Substitutions in an antibody Fv against an AraC effector-binding domain

The target was an AraC effector-binding domain-containing protein from Chloroflexota.

Target sequence: MSNLQVRIETLPKMRMISAYGFGAAPEEIAMKKMAAFMEEKGLLEGYGTTYPHYGFNNPSPSAGSPNYGYEIWVAVPAGVQPCGDLKEVQFGGGLYAVTRFENLEAIGSVWQALVQWREASPYQAAHHQWLERLFNPLEPDLSKSVFELYLPIRE

Starting Fv, numbered sequentially along each chain: VH: QVQLVQSGAEVKKPGASVKVSCKASGYTSTKAIVHWVRQAPGQGLEWMGTILTHRPFINYAQKFQGRVSMTRDTSTSTVYMELSSLRYEDTAVYYCARTDMYADDDYDDSSGKSKEYWGQGTLVTVSS VL: QSVLTQPASVSGSPGQSITISCTGTSSDVGDLDYVSWYQQHPGKAPKLMIYEDSKRASGVSSRFSGSKSGNTASLTISGLQAEDEADYYCFSSVIYIGNVFGGGTKLTVL

Structure prediction before any mutation:
Amino acid sequence: MSNLQVRIETLPKMRMISAYGFGAAPEEIAMKKMAAFMEEKGLLEGYGTTYPHYGFNNPSPSAGSPNYGYEIWVAVPAGVQPCGDLKEVQFGGGLYAVTRFENLEAIGSVWQALVQWREASPYQAAHHQWLERLFNPLEPDLSKSVFELYLPIRE
Amino acid sequence: QVQLVQSGAEVKKPGASVKVSCKASGYTSTKAIVHWVRQAPGQGLEWMGTILTHRPFINYAQKFQGRVSMTRDTSTSTVYMELSSLRYEDTAVYYCARTDMYADDDYDDSSGKSKEYWGQGTLVTVSS
Amino acid sequence: QSVLTQPASVSGSPGQSITISCTGTSSDVGDLDYVSWYQQHPGKAPKLMIYEDSKRASGVSSRFSGSKSGNTASLTISGLQAEDEADYYCFSSVIYIGNVFGGGTKLTVL
Repeated sequence: MSNLQVRIETLPKMRMISAYGFGAAPEEIAMKKMAAFMEEKGLLEGYGTTYPHYGFNNPSPSAGSPNYGYEIWVAVPAGVQPCGDLKEVQFGGGLYAVTRFENLEAIGSVWQALVQWREASPYQAAHHQWLERLFNPLEPDLSKSVFELYLPIRE
Repeated sequence: QVQLVQSGAEVKKPGASVKVSCKASGYTSTKAIVHWVRQAPGQGLEWMGTILTHRPFINYAQKFQGRVSMTRDTSTSTVYMELSSLRYEDTAVYYCARTDMYADDDYDDSSGKSKEYWGQGTLVTVSS
Repeated sequence: QSVLTQPASVSGSPGQSITISCTGTSSDVGDLDYVSWYQQHPGKAPKLMIYEDSKRASGVSSRFSGSKSGNTASLTISGLQAEDEADYYCFSSVIYIGNVFGGGTKLTVL
């Protein structure tokens, strides 16, 4: 947390499969759908590494609402088709400030630190989708979850 | 019956910090969204930030980035807002506002089910 | 400065209907996310009236309704009553700015 290291990365355009959750803990809903899909397609080996896992709020928590949303995108091999209520999405890519950390409990603090880093940098905010990459989505101990945060930037 | 009790009024000098607490009681869910909102005398409402009590979600207003910190203590059902490097213009009433969140299968929303609770407000006066 | 614009004041007579608008005003503002509406009487904490654009909070009269189209949300109060005289605020998420209140609208009942 205190030793924020930031790199600049351009993500390419990618075809993704999307799972969506809405509720008090929508991350769990979306994860259950995506994990079941990856298992059905035989893609659990490499899930989070060979097949990158990205997540984001959609929508973020709002005043007075008991619900919010979370969306998970996974890059899968060509020809893998969505099923059930999962969808195909085309990610447009873009320029990001990126930082790596472990432990889910730190994610809010690390986001705030990364935003502060951008505000002190020559980069400006950009409008493309921010992302939370999770490298070990099957890890049951969330203190061992390995993340990268992708903050959209422009020069 | 849900109640939010905030810590008492404070007088601070410029450059100091203030930490306001907001303790919830009487709720039926440990999952909640909490907003911190302030209102300067004669002015409108200003959102400061949002924290969830059950997930590590924190979102601060850009205006307060670097000066605000929001934390939670789930064992006492208390959330905190700390504002540092106080200025005269930080003189305001500071409110916490809480909406309980329920498991998805317990929530079948139609109009009229959500309720938001507000603390009594904490006056922070910044003066020399 | 708020990126959500509300009229500074509106007025109506008892029994009439009035509408208060809330519009995103920056070229960087896209469509509004979920919009909430708050009522505040003098000296009191705000009270949630509408959440998720059009849902009434618990205990709120059916005289209050909310709607949203694009980047503009509206609060409508029908059958205007003296106790409706208050300040009204919209609240929404605005992409890359975060959550924000509108500037507020003073409703006067004449």

All structures and outcomes came from computation, and none was measured by experiment.

1. The first mutant, VH Y107I with VL Y96T, was computed to be neutral, so the starting Fv remained the working design. VH Tyr107 had rested against target Pro66 and Asn67, and VL Tyr96 had hydrogen-bonded to the backbone of target His127 and His128. Neither replacement kept a steady contact, suggesting that both tyrosines were dispensable in this pose.

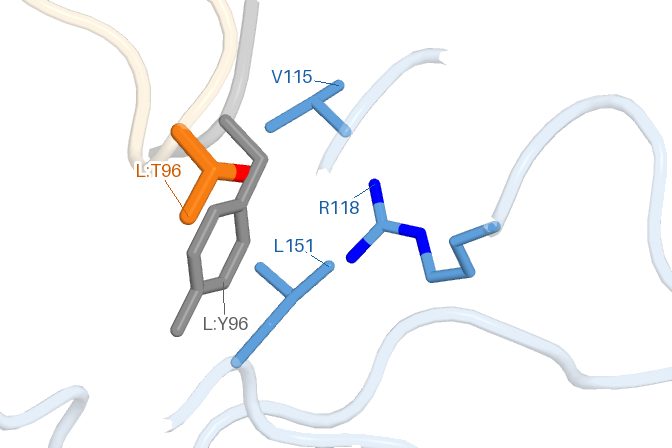
VL Y96T is shown with target Val115, Arg118 and Leu151, the old binder overlaid on the new pose (old side chain gray, new orange, target blue). The close-ups each come from a single predicted structure, whose polar contacts are dashed; the text counts only contacts that most of the models share.

2. VH H54W/R55Y was inferior by the score. VH His54 had hydrogen-bonded to the backbone of target Ala24, and VH Arg55 had formed salt bridges with target Glu27 and Glu28. The tryptophan instead met target Tyr68, and the tyrosine lay against target Glu27, Leu104 and Leu142. Aromatic packing apparently did not repay the lost interactions.

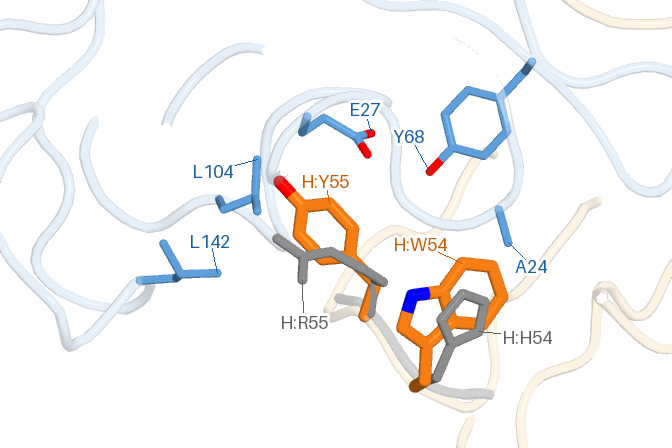
VH H54W/R55Y is shown with target Ala24, Glu27, Tyr68, Leu104 and Leu142.

3. VH L52G/N59F/D104N was computed to be strongly unfavorable. Glycine removed the packing of VH Leu52 against target Pro61 and Tyr68, and asparagine lost the hydrogen bond from VH Asp104 to the target Ala24 backbone. Either loss may have outweighed the new contact between VH Phe59 and target Gly108.

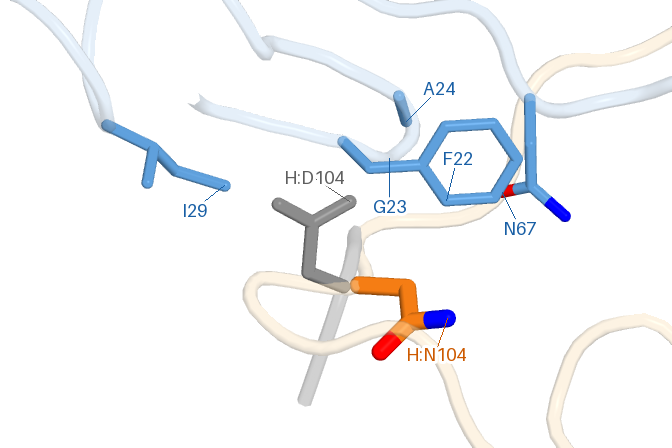
VH D104N is shown with target Phe22, Gly23, Ala24 and Ile29.

4. VH H35F/R55V left the score about level and was not kept. Phenylalanine preserved the contact of VH His35 with target Ala63, while valine gave up the salt bridges to target Glu27 and Glu28. Those charge pairs therefore seemed inessential, although the phenylalanine could have masked a cost.

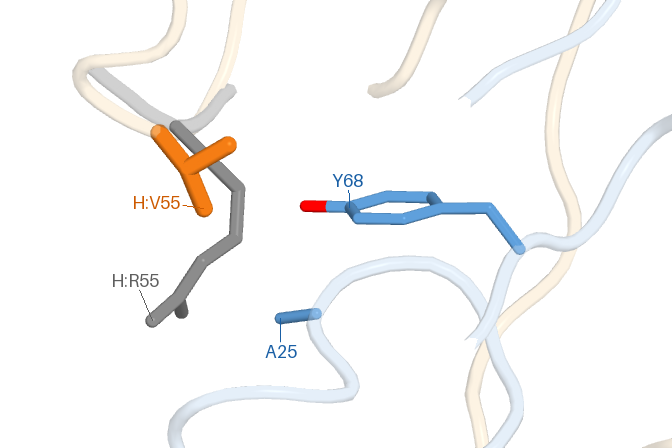
VH R55V is shown with target Ala25 and Tyr68.

5. The mutant VH R55N/N59V/E116T was far inferior by the score. It removed the salt-bridging arginine and VH Glu116, which had hydrogen-bonded to the target Gly64 backbone. The complex could not be modelled reliably, leaving the cause uncertain.

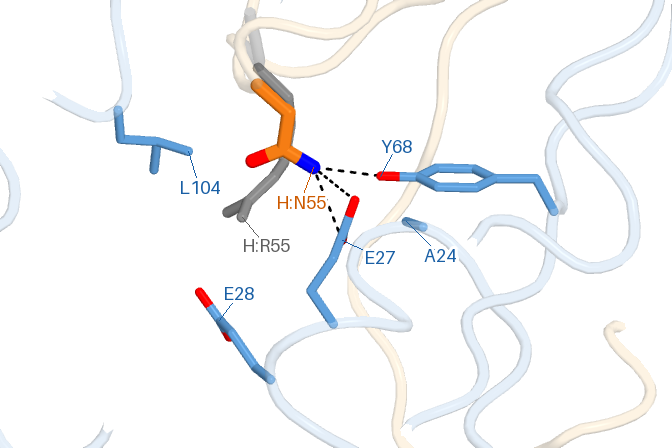
VH R55N is shown with target Ala24, Glu27, Glu28, Tyr68 and Leu104.

6. For VH D100P/M101G/D104F, the computed effect was highly unfavorable. VH Met101 had packed against target Pro66 and Tyr68, which glycine could not do, and VH Phe104 lost the aspartate's hold on target Ala24. Adjacent proline and glycine may also have altered the shape of CDR-H3.

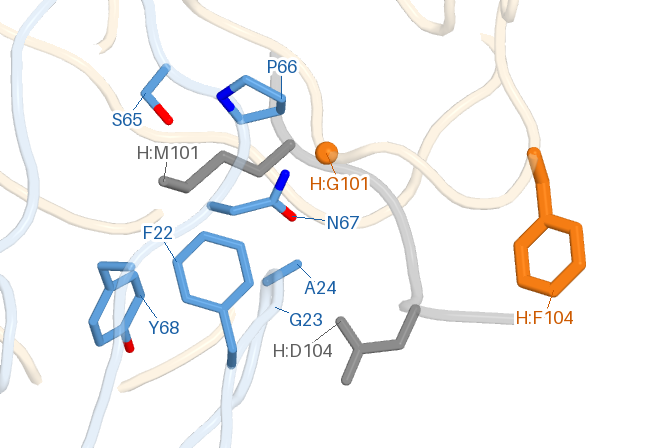
VH M101G/D104F is shown with target Gly23, Ala24, Pro66 and Tyr68.

7. VH K31L/H54W/M101F scored as markedly inferior. Bulkier rings replaced the histidine that bonded to target Ala24 and the flexible methionine beside target Pro66 and Tyr68. Crowding was plausible, but there was no dependable structure to confirm it.

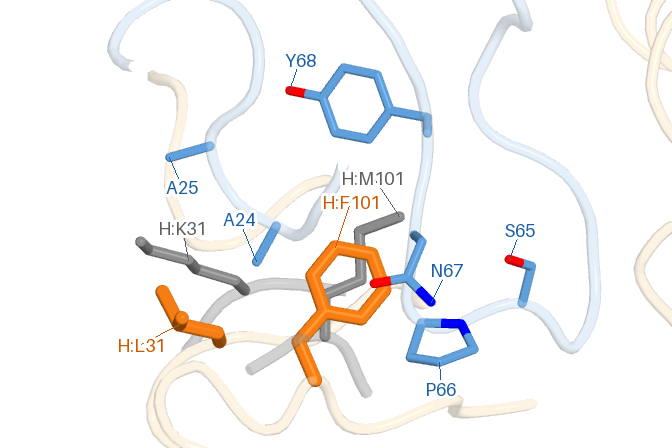
VH K31L/M101F is shown with target Ala24, Ala25, Pro66 and Tyr68.

8. VH D104Q with VL Y96N was computed to be very unfavorable. Its placement on the target was uncertain, so new contacts could not be read. Because VL position 96 had tolerated threonine, suspicion fell more on the loss of VH Asp104, whose short acidic side chain had fitted against target Gly23 and Ile29.

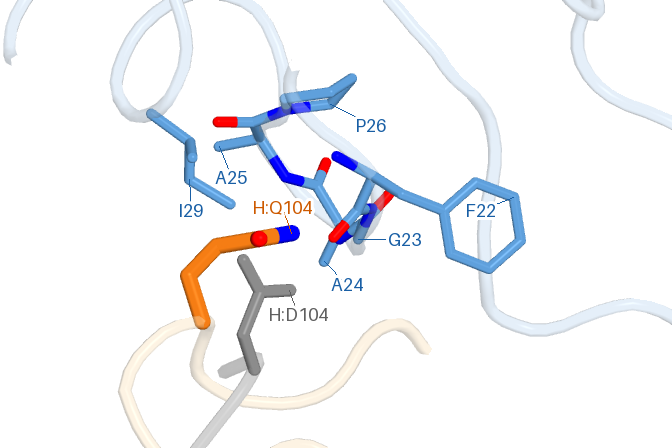
VH D104Q is overlaid on the earlier pose, with target Phe22 through Pro26 and Ile29.

9. By the score, VH I33Y/S114Q with VL N99L was inferior. VH Ile33 had touched target Pro61 and Ser62, whereas tyrosine hydrogen-bonded to the backbone of target Ser62, Gly64 and Ser65. VH Gln114 kept the serine's bond to target Gly64 and added packing, and VL Leu99 only grazed the target. However, VH Leu52 came away from target Pro61 and Tyr68, so the larger residues may have gained contacts at their neighbors' expense.

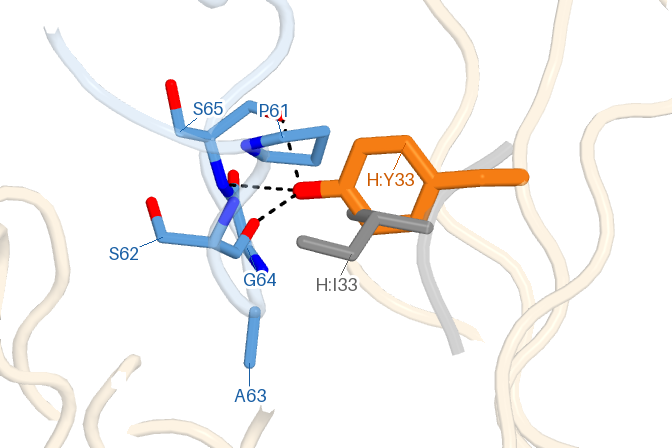
VH I33Y is shown with target Pro61 through Ser65.

10. VL I95G/G98N was computed to be favorable and became the working design. Neither position contacted the target steadily, before or after. Elsewhere, VH Gln65 gained packing against target Gln112 and Gln116, and VH Met101 against target Ala24, while VH Pro56 and Ile58 lost hydrogen bonds. The contacts offered no clear explanation, though moving a glycine within CDR-L3 may have changed the loop's preferred shape.

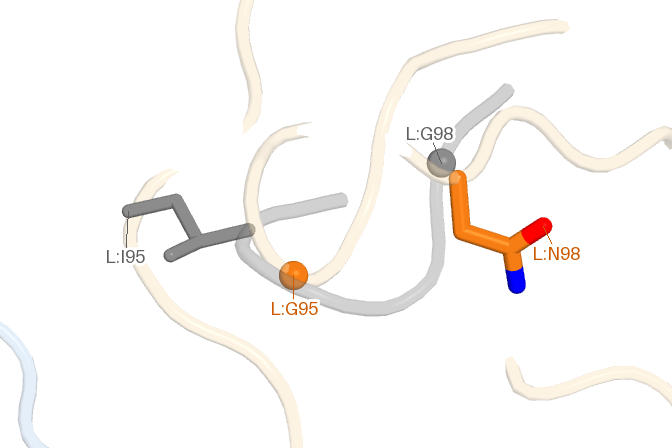
VL I95G/G98N is shown with no target residue near enough to draw.

11. Adding VH N59T/A103S and VL L32S gave a mutant far superior by the score, which became the working design. VL Leu32 had made no lasting contact, but serine settled against target Ser60. The two VH substitutions only brushed the target. The pose shifted, and target Ala24 gained packing from VH Lys31 and a backbone-to-backbone hydrogen bond with VH Tyr102. The benefit may have come from this reseating, and no single substitution could be credited.

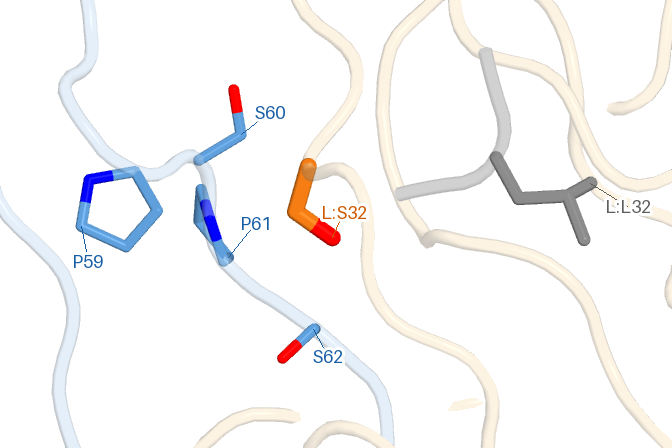
VL L32S is shown with target Pro59 through Ser62, the old binder overlaid on the new pose.

12. On that background, VH R55Y/Y102P with VL V29I was computed to be strongly unfavorable. VH Tyr55 lost the salt bridges, and VH Pro102 lost the backbone bonds to target Ala24 and Pro66, consistent with proline's constrained ring and missing amide hydrogen. VL Val29 had nestled against target Trp111, Trp130 and Leu151, but isoleucine did not hold that hydrophobic patch.

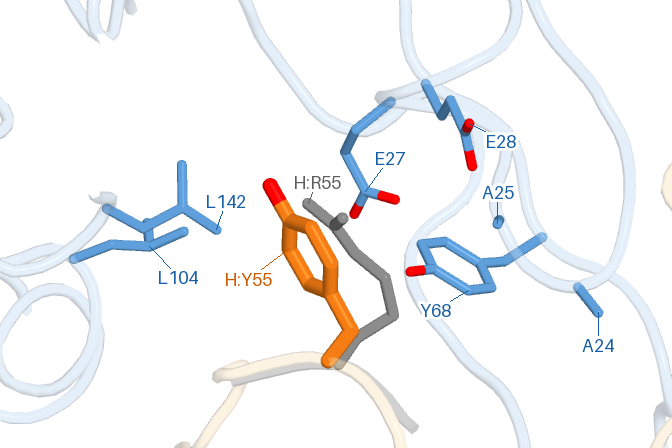
VH R55Y is shown with target Ala25, Glu27, Glu28 and Leu104.

13. VH P56K/S114M with VL S32W proved greatly inferior by the score. VH Pro56 had lain against target Leu104, Glu105 and Leu142; lysine paired with the glutamate but left both leucines. VH Met114 traded a hydrogen bond to target Gly64 for packing, and VL Trp32 lost contact with target Ser60. The pose moved, suggesting that at least one of these sites needed a compact residue.

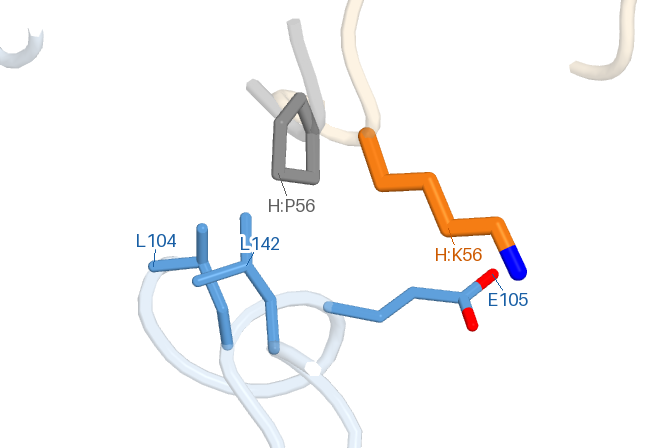
VH P56K is shown with target Leu104, Glu105 and Leu142.

14. The computed effect of VH H35T/H54E/Y107T was very unfavorable. VH Thr35 scarcely reached target Ala63, and VH Glu54 lost the histidine's bond to target Ala24, perhaps also bringing negative charge too near target Glu27. VH position 107 had no steady contact either way, so the histidine substitutions were the likelier causes.

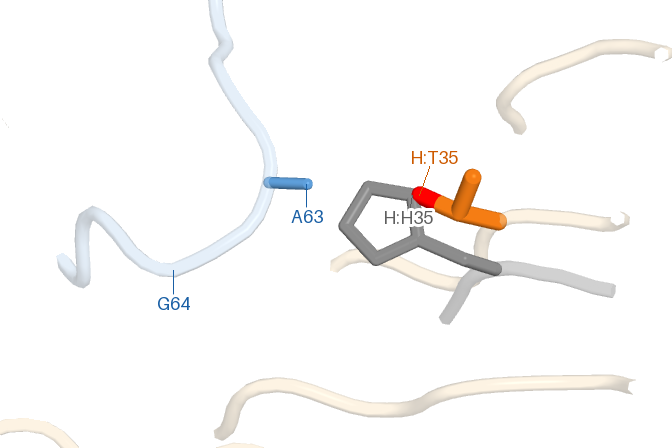
VH H35T is shown with target Ala63 and Gly64.

15. VH H54L/P56G with VL Y96D was far inferior by the score. Leucine could not supply the side-chain bond to target Ala24, and glycine gave up the packing against target Leu104 and Leu142. VL Tyr96, by then lying against target Gly108 and Trp111, gave way to an aspartate that met target Ser60 and Trp130 instead. Any of these changes could have contributed.

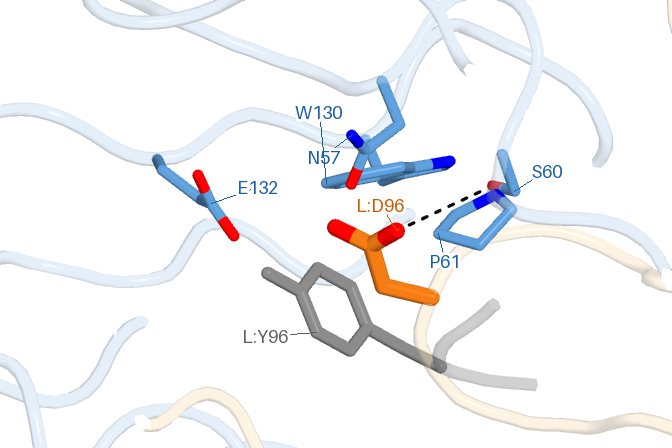
VL Y96D is shown with target Asn57, Ser60, Pro61, Trp130 and Glu132.

The best design was mutant 11, carrying VH N59T/A103S and VL L32S/I95G/G98N. It was far superior to the start by the score, and its interface was predicted with confidence.

Final sequence: VH: QVQLVQSGAEVKKPGASVKVSCKASGYTSTKAIVHWVRQAPGQGLEWMGTILTHRPFITYAQKFQGRVSMTRDTSTSTVYMELSSLRYEDTAVYYCARTDMYSDDDYDDSSGKSKEYWGQGTLVTVSS VL: QSVLTQPASVSGSPGQSITISCTGTSSDVGDSDYVSWYQQHPGKAPKLMIYEDSKRASGVSSRFSGSKSGNTASLTISGLQAEDEADYYCFSSVGYINNVFGGGTKLTVL

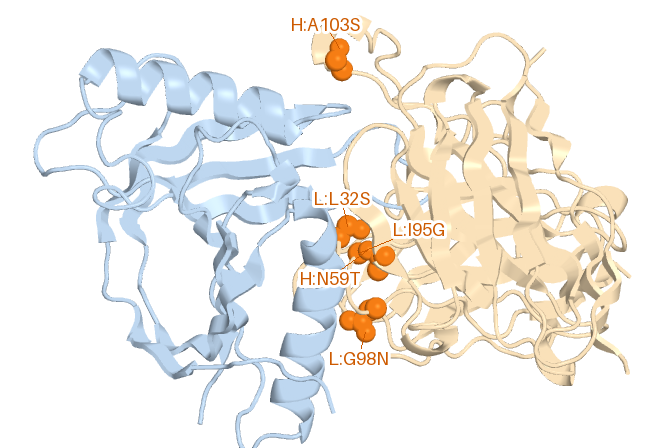
The final complex is shown with the target pale blue, the binder pale orange and the substituted side chains as orange spheres.

The predictions favored a binder that met the target's exposed loop backbone with hydrogen bonds: VH His54 and the VH Tyr102 backbone at target Ala24, VH Ser114 and Glu116 at target Gly64, and VL Ser36 at target Ala63. A ring at VH position 35 appeared to suit target Ala63, and a small residue at VL position 32 to suit target Ser60.

Hydrophobic side chains carried much of the remaining modelled interface: VH Leu52 and Met101 at target Tyr68, VH Pro56 at target Leu104 and Leu142, and VL Val29 and Tyr96 around target Trp111. VH Arg55 complemented target Glu27 and Glu28, although valine was tolerated in one mutant.

The predictions disfavored mutants that replaced VH His54, put glycine at the packing positions or proline in CDR-H3, or enlarged VH positions 33 and 114 or VL positions 29 and 32. Mutants replacing VH Asp104 also fared poorly, though it made no steady contact in the final complex. Since every mutant combined substitutions, these preferences remained inferences. Both computed gains came from leaving the main contact residues intact and changing positions that had scarcely touched the target.